# An antibody Fv against olive RAD23c-like

Our starting design was an antibody Fv, modelled against a lysine-rich, mostly loop surface of the ubiquitin receptor RAD23c-like from Olea europaea subsp. europaea. All structures and binding outcomes here were computed rather than measured.

The target: MKIFVKTLKGTHFEIEVKPEDKVVDVKKAIETSQGSDVYPAAQQMLMHQDKVLKDGTRLGENNVAENSFVVVMLKTVKVVCC

The starting design: VH: EVQLQESGPGLVKPSQSLSLTCTVTGYSITSGYNWNWLRQLPGNKLEWMGYIDSDGDIVYNPSLKRRISITRDTSKNQFFLQLNSVTTEDTATYYCAREKTKGNVYLDYWGQGTSVTVSS VL: DIQMTQTTSSLSASLGDRVTISCRASQDIFKNLNWYQQKPDGTVKLLIYYAKSLYSGVPSRFSGSGSGTDYSLTISNLDQDDIATYFCQQDLENPITFGGGTKLEIK

In silico complex, binder last:
């Protein structure tokens, strides 16, 4: 199925996925498609219908379907004080 | 009713392996959910160790990844924890728990916990 | 990893009281926060999920609030059965992490 990945800049791109795909693997597909310097999989946060998609869940479990919009953003990294 | 129960040795010597079994009744471990291991270290420190999902895919806490193994026996509806090269810092109460993955994510059923002491 | 902090390690209160237990995350967790009750015998039960949602079978005198990094659990009309340690837990990302717990005692 085709889904639309929206960026915080208001642009979007399409990816081909399956309802049984895990969120963690979708993040890897986005990294491969867009580049690890733009959307590194480990730093991605995906959202659908204002809820964060969790790595250990499947797209279908989150009600992601054909032509759904998923927002991608990068996590904020905080410096841990010694 | 869904029930989880931990079992295994309560005493393990340093440098040996800790092996625990979670027996699940009332729901098939292949039918859904993520099947988790957790432990409670001294000072109420709950630590997630990892899970095996209903398809047999495994995710570990990176802090334990070199020492931990999670497996299952679907015919007995059981999943297992092995922690290698244990030290006294692995002394804890160990829990297994079911993690719901459809909609909201949470640990809805926990085992009773089993105490494991690592001592000479 | 996301650190969860419960600065109050124990509370003492009277039957019928209202108490509030605080939990802070090291980063925004977007309400991906659950509350668990651990009884003195070690049994653990889910109370609240997604910051504010009451789990099935949990009395309505339990409530959750908060957003961003700051969350709380409120227990109204304290009952003897509420003697327990309460843990917050983030489920935004793996590894999932827990607060240090708040032990509630009835005086």
């Amino acid at each position: 199925m085709k889904i639309f990945v929206k960026t915080l800049k208001g642009t979007h791109f399409e990816i081909e996925v399956k309802p049984e795909d895990k969120v963690v693997d979708v993040k890897k597909a986005i990294e491969t498609s867009q580049g690890s310097d733009v959307y590194p999989a480990a730093q991605q946060m995906l959202m659908h219908q204002d809820k964060v998609l969790k790595d250990g869940t499947r797209l279908g479990e989150n009600n992601v379907a054909e032509n759904s919009f998923v927002v991608v953003m990068l996590k904020t990294v905080k410096v841990v004080c010694c | 009713e869904v029930q989880l129960q931990e079992s295994g040795p309560g005493l393990v010597k340093p440098s040996q392996s800790l092996s625990l079994t979670c027996t699940v009744t009332g729901y098939s471990i292949t039918s859904g959910y993520n099947w988790n291991w957790l432990r409670q270290l001294p000072g109420n420190k709950l630590e997630w160790m990892g899970y095996i999902d209903s398809d047999g895919d495994i995710v570990y806490n990176p802090s334990l990844k070199r020492r931990i193994s999670i497996t299952r026996d679907t015919s007995k509806n059981q999943f297992f924890l092995q922690l290698n090269s244990v030290t006294t810092e692995d002394t804890a109460t160990y829990y297994c728990a079911r993690e719901k993955t459809k909609g909201n994510v949470y640990l809805d059923y926990w085992g009773q916990g089993t105490s494991v002491t690592v001592s000479s | 990893d996301i650190q969860m902090t419960q600065t109050t390690s124990s509370l003492s209160a009277s039957l019928g009281d209202r108490v509030t237990i605080s939990c802070r995350a090291s980063q925004d967790i977007f309400k991906n926060l659950n509350w668990y009750q651990q009884k003195p015998d070690g049994t653990v039960k889910l109370l609240i999920y997604y910051a504010k949602s009451l789990y099935s079978g949990v009395p309505s005198r339990f409530s959750g609030s908060g957003s961003g990094t700051d969350y709380s659990l409120t227990i109204s009309n304290l009952d003897q059965d509420d003697i327990a340690t309460y843990f917050c837990q983030q489920d935004l990302e793996n590894p999932i992490t827990f607060g240090g717990g708040t032990k509630l005692e009835i005086k």

H: and L: mark the binder's heavy and light chains, each numbered sequentially, and target residues have no prefix.

In CDR-H2, H:Asp53, H:Asp55 and H:Asp57 formed a cluster of salt bridges with Lys22 and Arg58. CDR-H3 lay across Lys51, Lys54, Thr57 and Glu61. The light chain covered Met45 and Val52 and paired its own acids with Lys54 and Lys75. Each step began from the best design so far, which we'll call the reference.

Step 1. After H:Tyr51Phe and H:Thr101Val, the predicted affinity was far lower. H:Tyr51 had only grazed Gly56, while H:Thr101 had rested against Thr57 and hydrogen-bonded to Glu61. Each replacement removed a hydroxyl, and no reliable pose emerged. Losing the Glu61 bond was a plausible cause, though the two changes weren't separated.

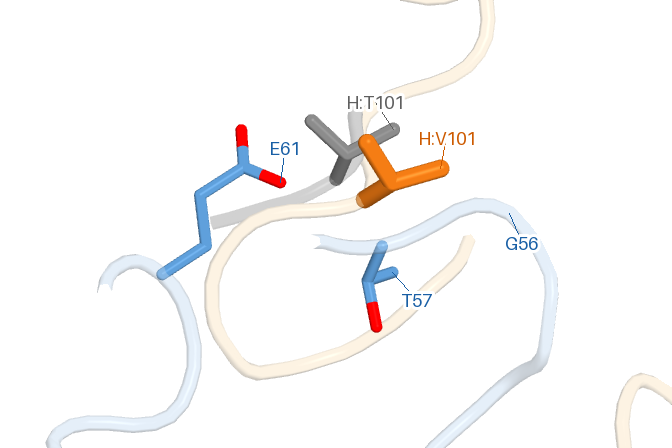
H:Thr101Val overlaid on the reference pose near Gly56, Thr57 and Glu61, with the old side chain gray, the new one orange and target residues blue. Here and below, any dashes link polar atoms that lie close in one sampled model; only those that persist from model to model count as bonds in the text.

Step 2. The predicted effect of L:Gln27Tyr with L:Asp91Trp was much weaker binding. L:Gln27 had made no lasting contact, but L:Asp91 had held Lys54 through a salt bridge and a backbone hydrogen bond. Bulky, neutral tryptophan offered that lysine no countercharge, which may explain why the binder's placement became uncertain.

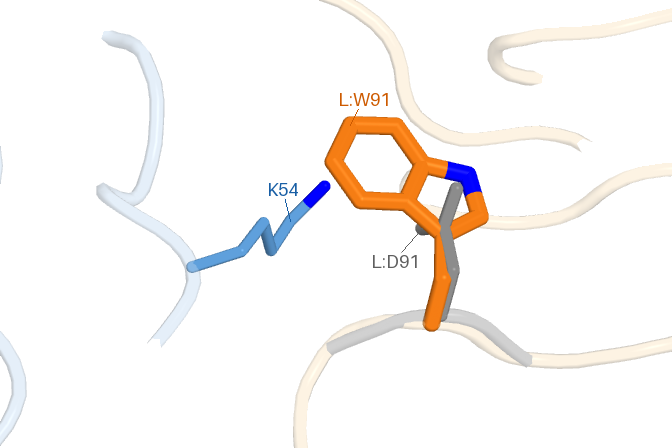
L:Asp91Trp beside Lys54, overlaid on the reference pose.

Step 3. All told, the variant with H:Thr101Asn and L:Asp91Arg was predicted to bind far more weakly. It had no dependable pose, so we can only reason from the old contacts. Arginine would have brought positive charge up to Lys54, and asparagine may have fitted Thr57 and Glu61 less well than threonine.

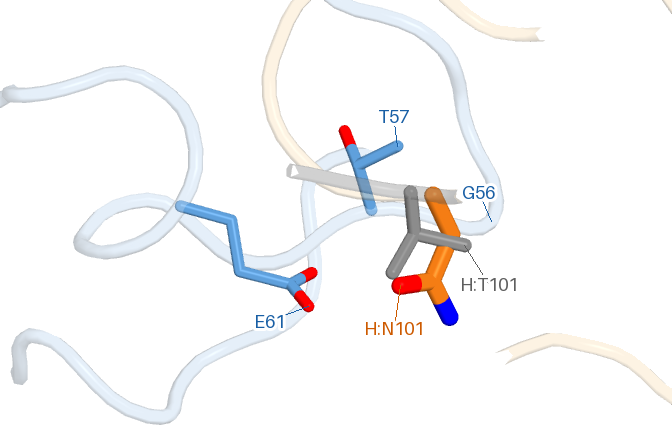
H:Thr101Asn superimposed on the reference pose, with Gly56, Thr57 and Glu61.

Step 4. The H:Tyr51Thr and H:Asp57Trp variant was modelled as a much weaker binder than the reference. The first replacement shortened a side chain near Gly56, and the second removed a carboxylate paired with Lys22. That lost charge, or tryptophan's bulk, may have contributed to leaving the pose unresolved.

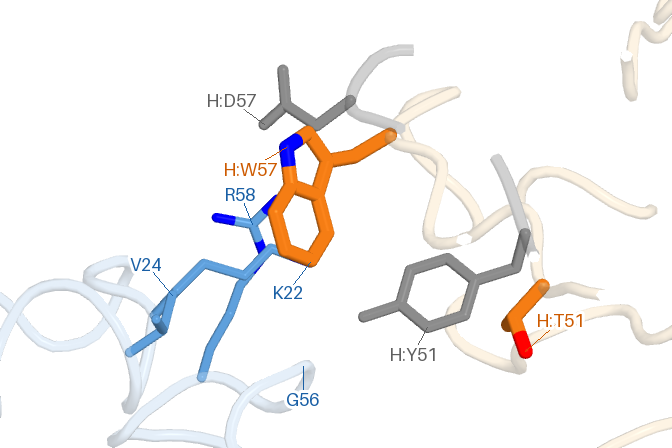
H:Asp57Trp and H:Tyr51Thr with Lys22, Val24, Gly56 and Arg58.

Step 5. After H:Asn34Thr and L:Asn94Asp, the computed affinity fell sharply. H:Asn34, in CDR-H1, had hydrogen-bonded to the backbone of Gly56, whereas L:Asn94 had no regular partner. Threonine was perhaps too short to reach that backbone, although there was no trustworthy complex to inspect.

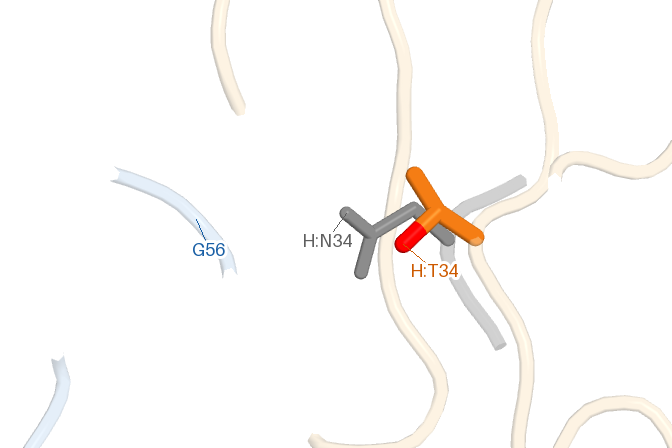
H:Asn34Thr beside Gly56.

Step 6. The expected effect of H:Asn104Asp with H:Val105Thr was stronger binding. At H:104, a hydrogen bond to Lys51 became a salt bridge. At H:105, threonine kept valine's packing against Lys54 and added a hydrogen bond to it. Elsewhere, L:Phe30 gained contact with Val52. Both replacements preserved shape while offering a lysine a more attractive partner, so either could have helped. We carried both forward in the new reference.

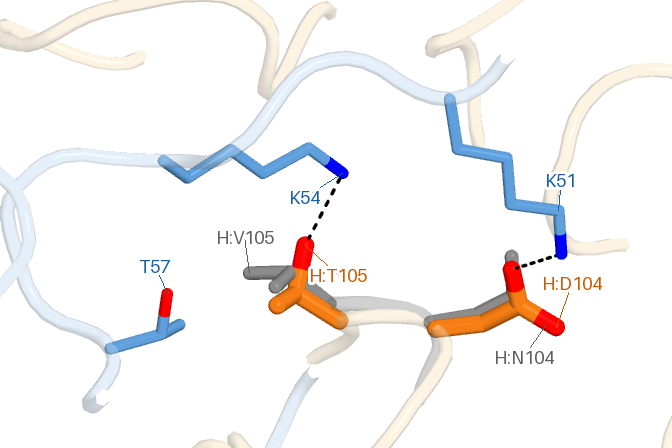
H:Val105Thr and H:Asn104Asp with Lys51, Lys54 and Thr57.

Step 7. Taken together, H:Thr101Ser and H:Asp104Tyr gave a variant predicted to bind far more weakly. Serine kept a hydroxyl for Glu61 but had less to pack against Thr57, and tyrosine gave up the charge facing Lys51. Either loss could have accounted for the poorly defined pose.

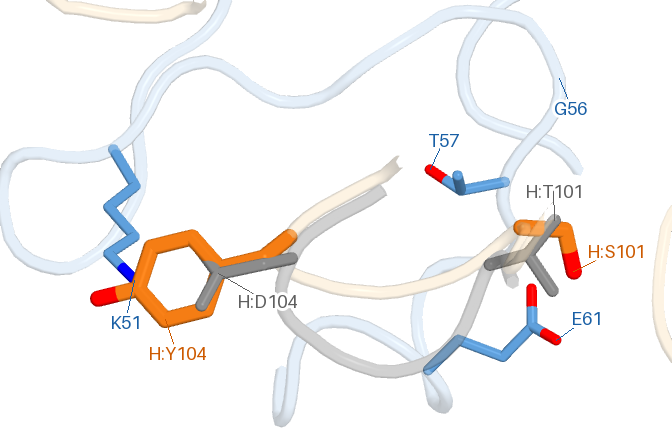
H:Asp104Tyr and H:Thr101Ser overlaid on the reference pose near Lys51, Thr57 and Glu61.

Step 8. With H:Asn34Leu and H:Thr105Val, the binder was computed to be much weaker than the reference. Leucine's side chain couldn't hydrogen-bond to Gly56, nor valine's to Lys54, and no clear binding mode appeared. Since the starting design had accommodated H:Val105, suspicion fell more on the leucine, but it wasn't tested alone.

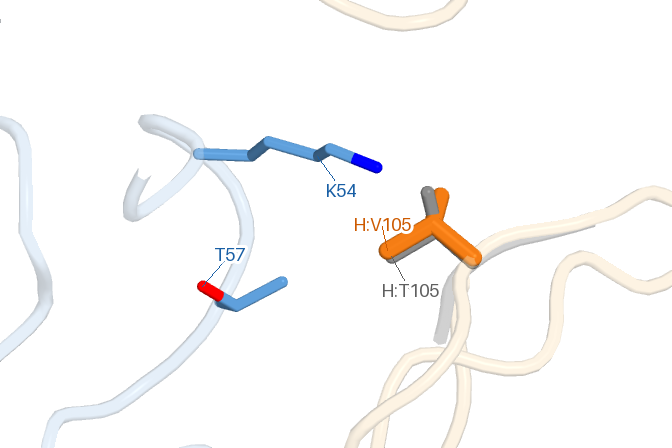
H:Thr105Val placed on the reference pose beside Lys54 and Thr57.

Step 9. After H:Gly103Ser and H:Asp104Glu, the predicted affinity was lower. Yet H:103 kept its backbone-to-backbone hydrogen bond with Glu61, and glutamate still formed the salt bridge with Lys51, so the contacts didn't explain the drop. Perhaps the loop preferred glycine's flexibility or aspartate's shorter reach.

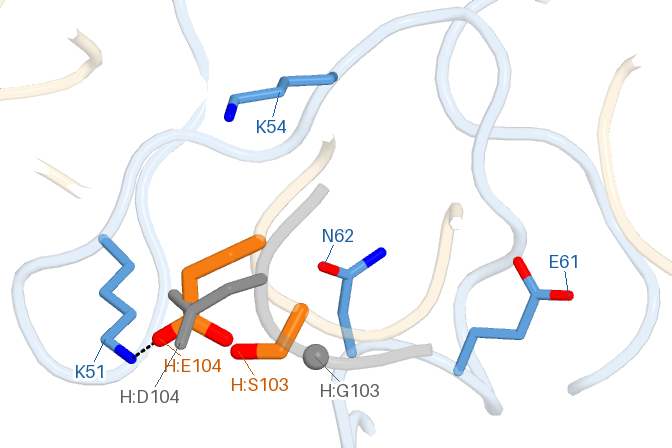
H:Gly103Ser and H:Asp104Glu with Lys51, Lys54, Glu61 and Asn62.

Step 10. The computed result of H:Asp53Gly with L:Phe30Asn was a large loss of binding. H:Asp53 had bridged both Lys22 and Arg58, and L:Phe30 had lain against Met45 and Val52. The variant couldn't be placed with confidence, plausibly because it had shed both a charged anchor and a hydrophobic one.

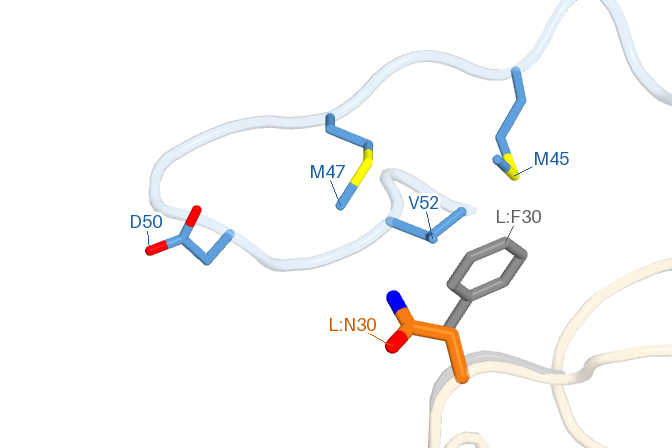
L:Phe30Asn overlaid on the reference pose among Met45, Met47, Asp50 and Val52.

Step 11. Overall, the L:Asn32Arg and L:Leu92Tyr variant was expected to bind far more weakly. L:Asn32 had packed against Lys54 and hydrogen-bonded to it, while L:Leu92 had leaned on Val52. Arginine might have repelled the lysine, and tyrosine might have crowded the valine, but the pose was too uncertain to tell.

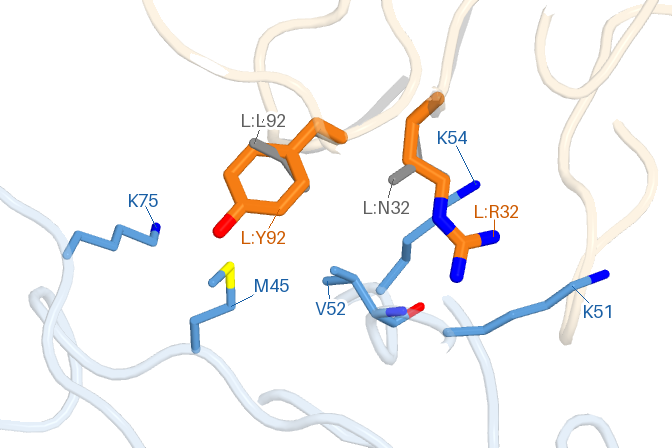
L:Leu92Tyr and L:Asn32Arg superimposed on the reference pose, with Met45, Lys51, Val52, Lys54 and Lys75.

Step 12. The H:Asp57His and H:Asp104Gly variant was, by prediction, a far weaker binder than the reference. The two aspartates had paired with Lys22 and Lys51, respectively. Removing both acids presumably reduced the attraction to this basic surface, and no convincing arrangement emerged.

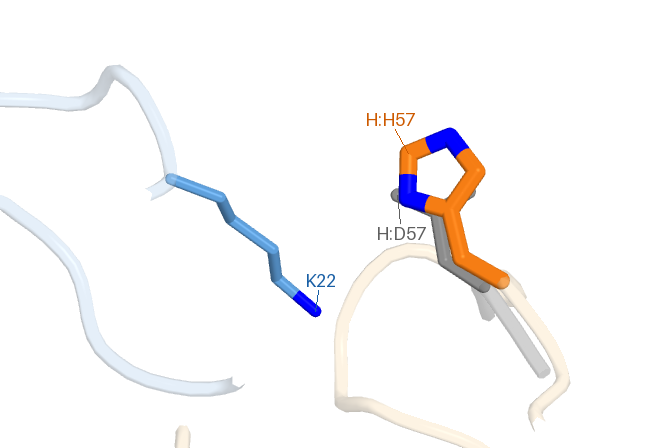
H:Asp57His beside Lys22.

Step 13. After H:Tyr33Gly and L:Ile96Leu, the modelled affinity was higher. Neither position touched the target consistently, before or after, so direct contacts offered no explanation. Glycine might have let neighbouring H:Asn34 settle, or leucine might have adjusted CDR-L3, but those are guesses. Both replacements joined the reference.

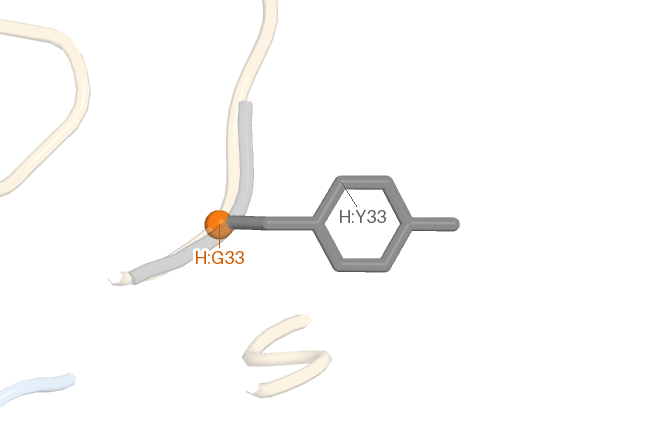
H:Tyr33Gly, with no target residue near enough to draw.

Step 14. The expected effect of H:Tyr51Glu with H:Thr101Leu was much weaker binding. Leucine had no hydroxyl for Glu61, and glutamate put a charge where an aromatic ring had skimmed Gly56. The pose was again unreliable. Valine, asparagine and serine at H:101 had fared similarly, suggesting a need for both threonine's shape and its hydroxyl, though each came with another replacement.

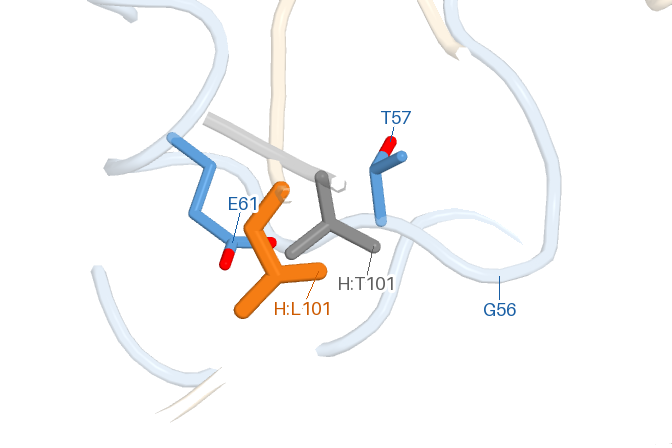
H:Thr101Leu placed on the reference pose near Gly56, Thr57 and Glu61.

Step 15. All told, the H:Asn34Asp and H:Tyr51Lys variant was predicted to bind much more weakly. Both replacements introduced charges near Gly56, and the complex was left ill-defined. If H:Asn34 had been donating its hydrogen bond to the target's backbone, a charged aspartate couldn't have taken over, despite its similar shape.

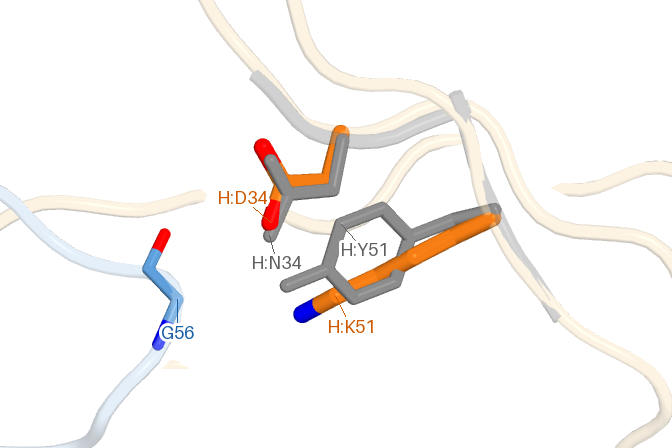
H:Asn34Asp and H:Tyr51Lys overlaid on the reference pose beside Gly56.

The best design was therefore the one from step 13, carrying H:Tyr33Gly, H:Asn104Asp, H:Val105Thr and L:Ile96Leu. Its interface was modelled with confidence, and its predicted binding was far stronger than at the start.

The final design: VH: EVQLQESGPGLVKPSQSLSLTCTVTGYSITSGGNWNWLRQLPGNKLEWMGYIDSDGDIVYNPSLKRRISITRDTSKNQFFLQLNSVTTEDTATYYCAREKTKGDTYLDYWGQGTSVTVSS VL: DIQMTQTTSSLSASLGDRVTISCRASQDIFKNLNWYQQKPDGTVKLLIYYAKSLYSGVPSRFSGSGSGTDYSLTISNLDQDDIATYFCQQDLENPLTFGGGTKLEIK

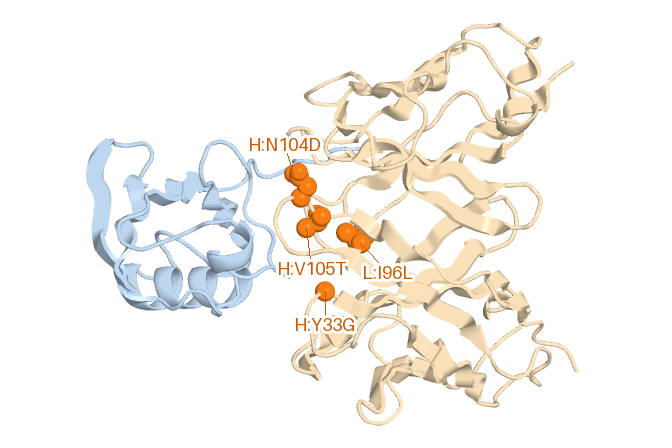
The whole final complex, with the target pale blue, the binder pale orange and side chains that differ from the start as orange spheres.

So what did this target want? The predictions favored acids facing its basic residues: H:Asp53, H:Asp55 and H:Asp57 around Lys22 and Arg58, H:Asp104 at Lys51, L:Asp91 at Lys54 and L:Glu93 at Lys75. Compact polar side chains supplied hydrogen bonds, with H:Asn34 at Gly56, H:Thr101 at Glu61, and H:Thr105 and L:Asn32 at Lys54. Packing came from L:Phe30 and L:Leu92 over the Met45 and Val52 patch, and from L:Tyr50 against Lys51. Outside those contacts, H:Gly33 and L:Leu96 were favored as a pair.

Because replacements always came in twos, preferences at single positions remained inferences. With that caution, the predictions argued against removing the acids, placing positive charge near Lys54, or trading small hydrogen-bonding side chains for bulky or greasy ones. At the interface, they favored keeping a side chain's shape while matching its chemistry to the neighbouring lysine.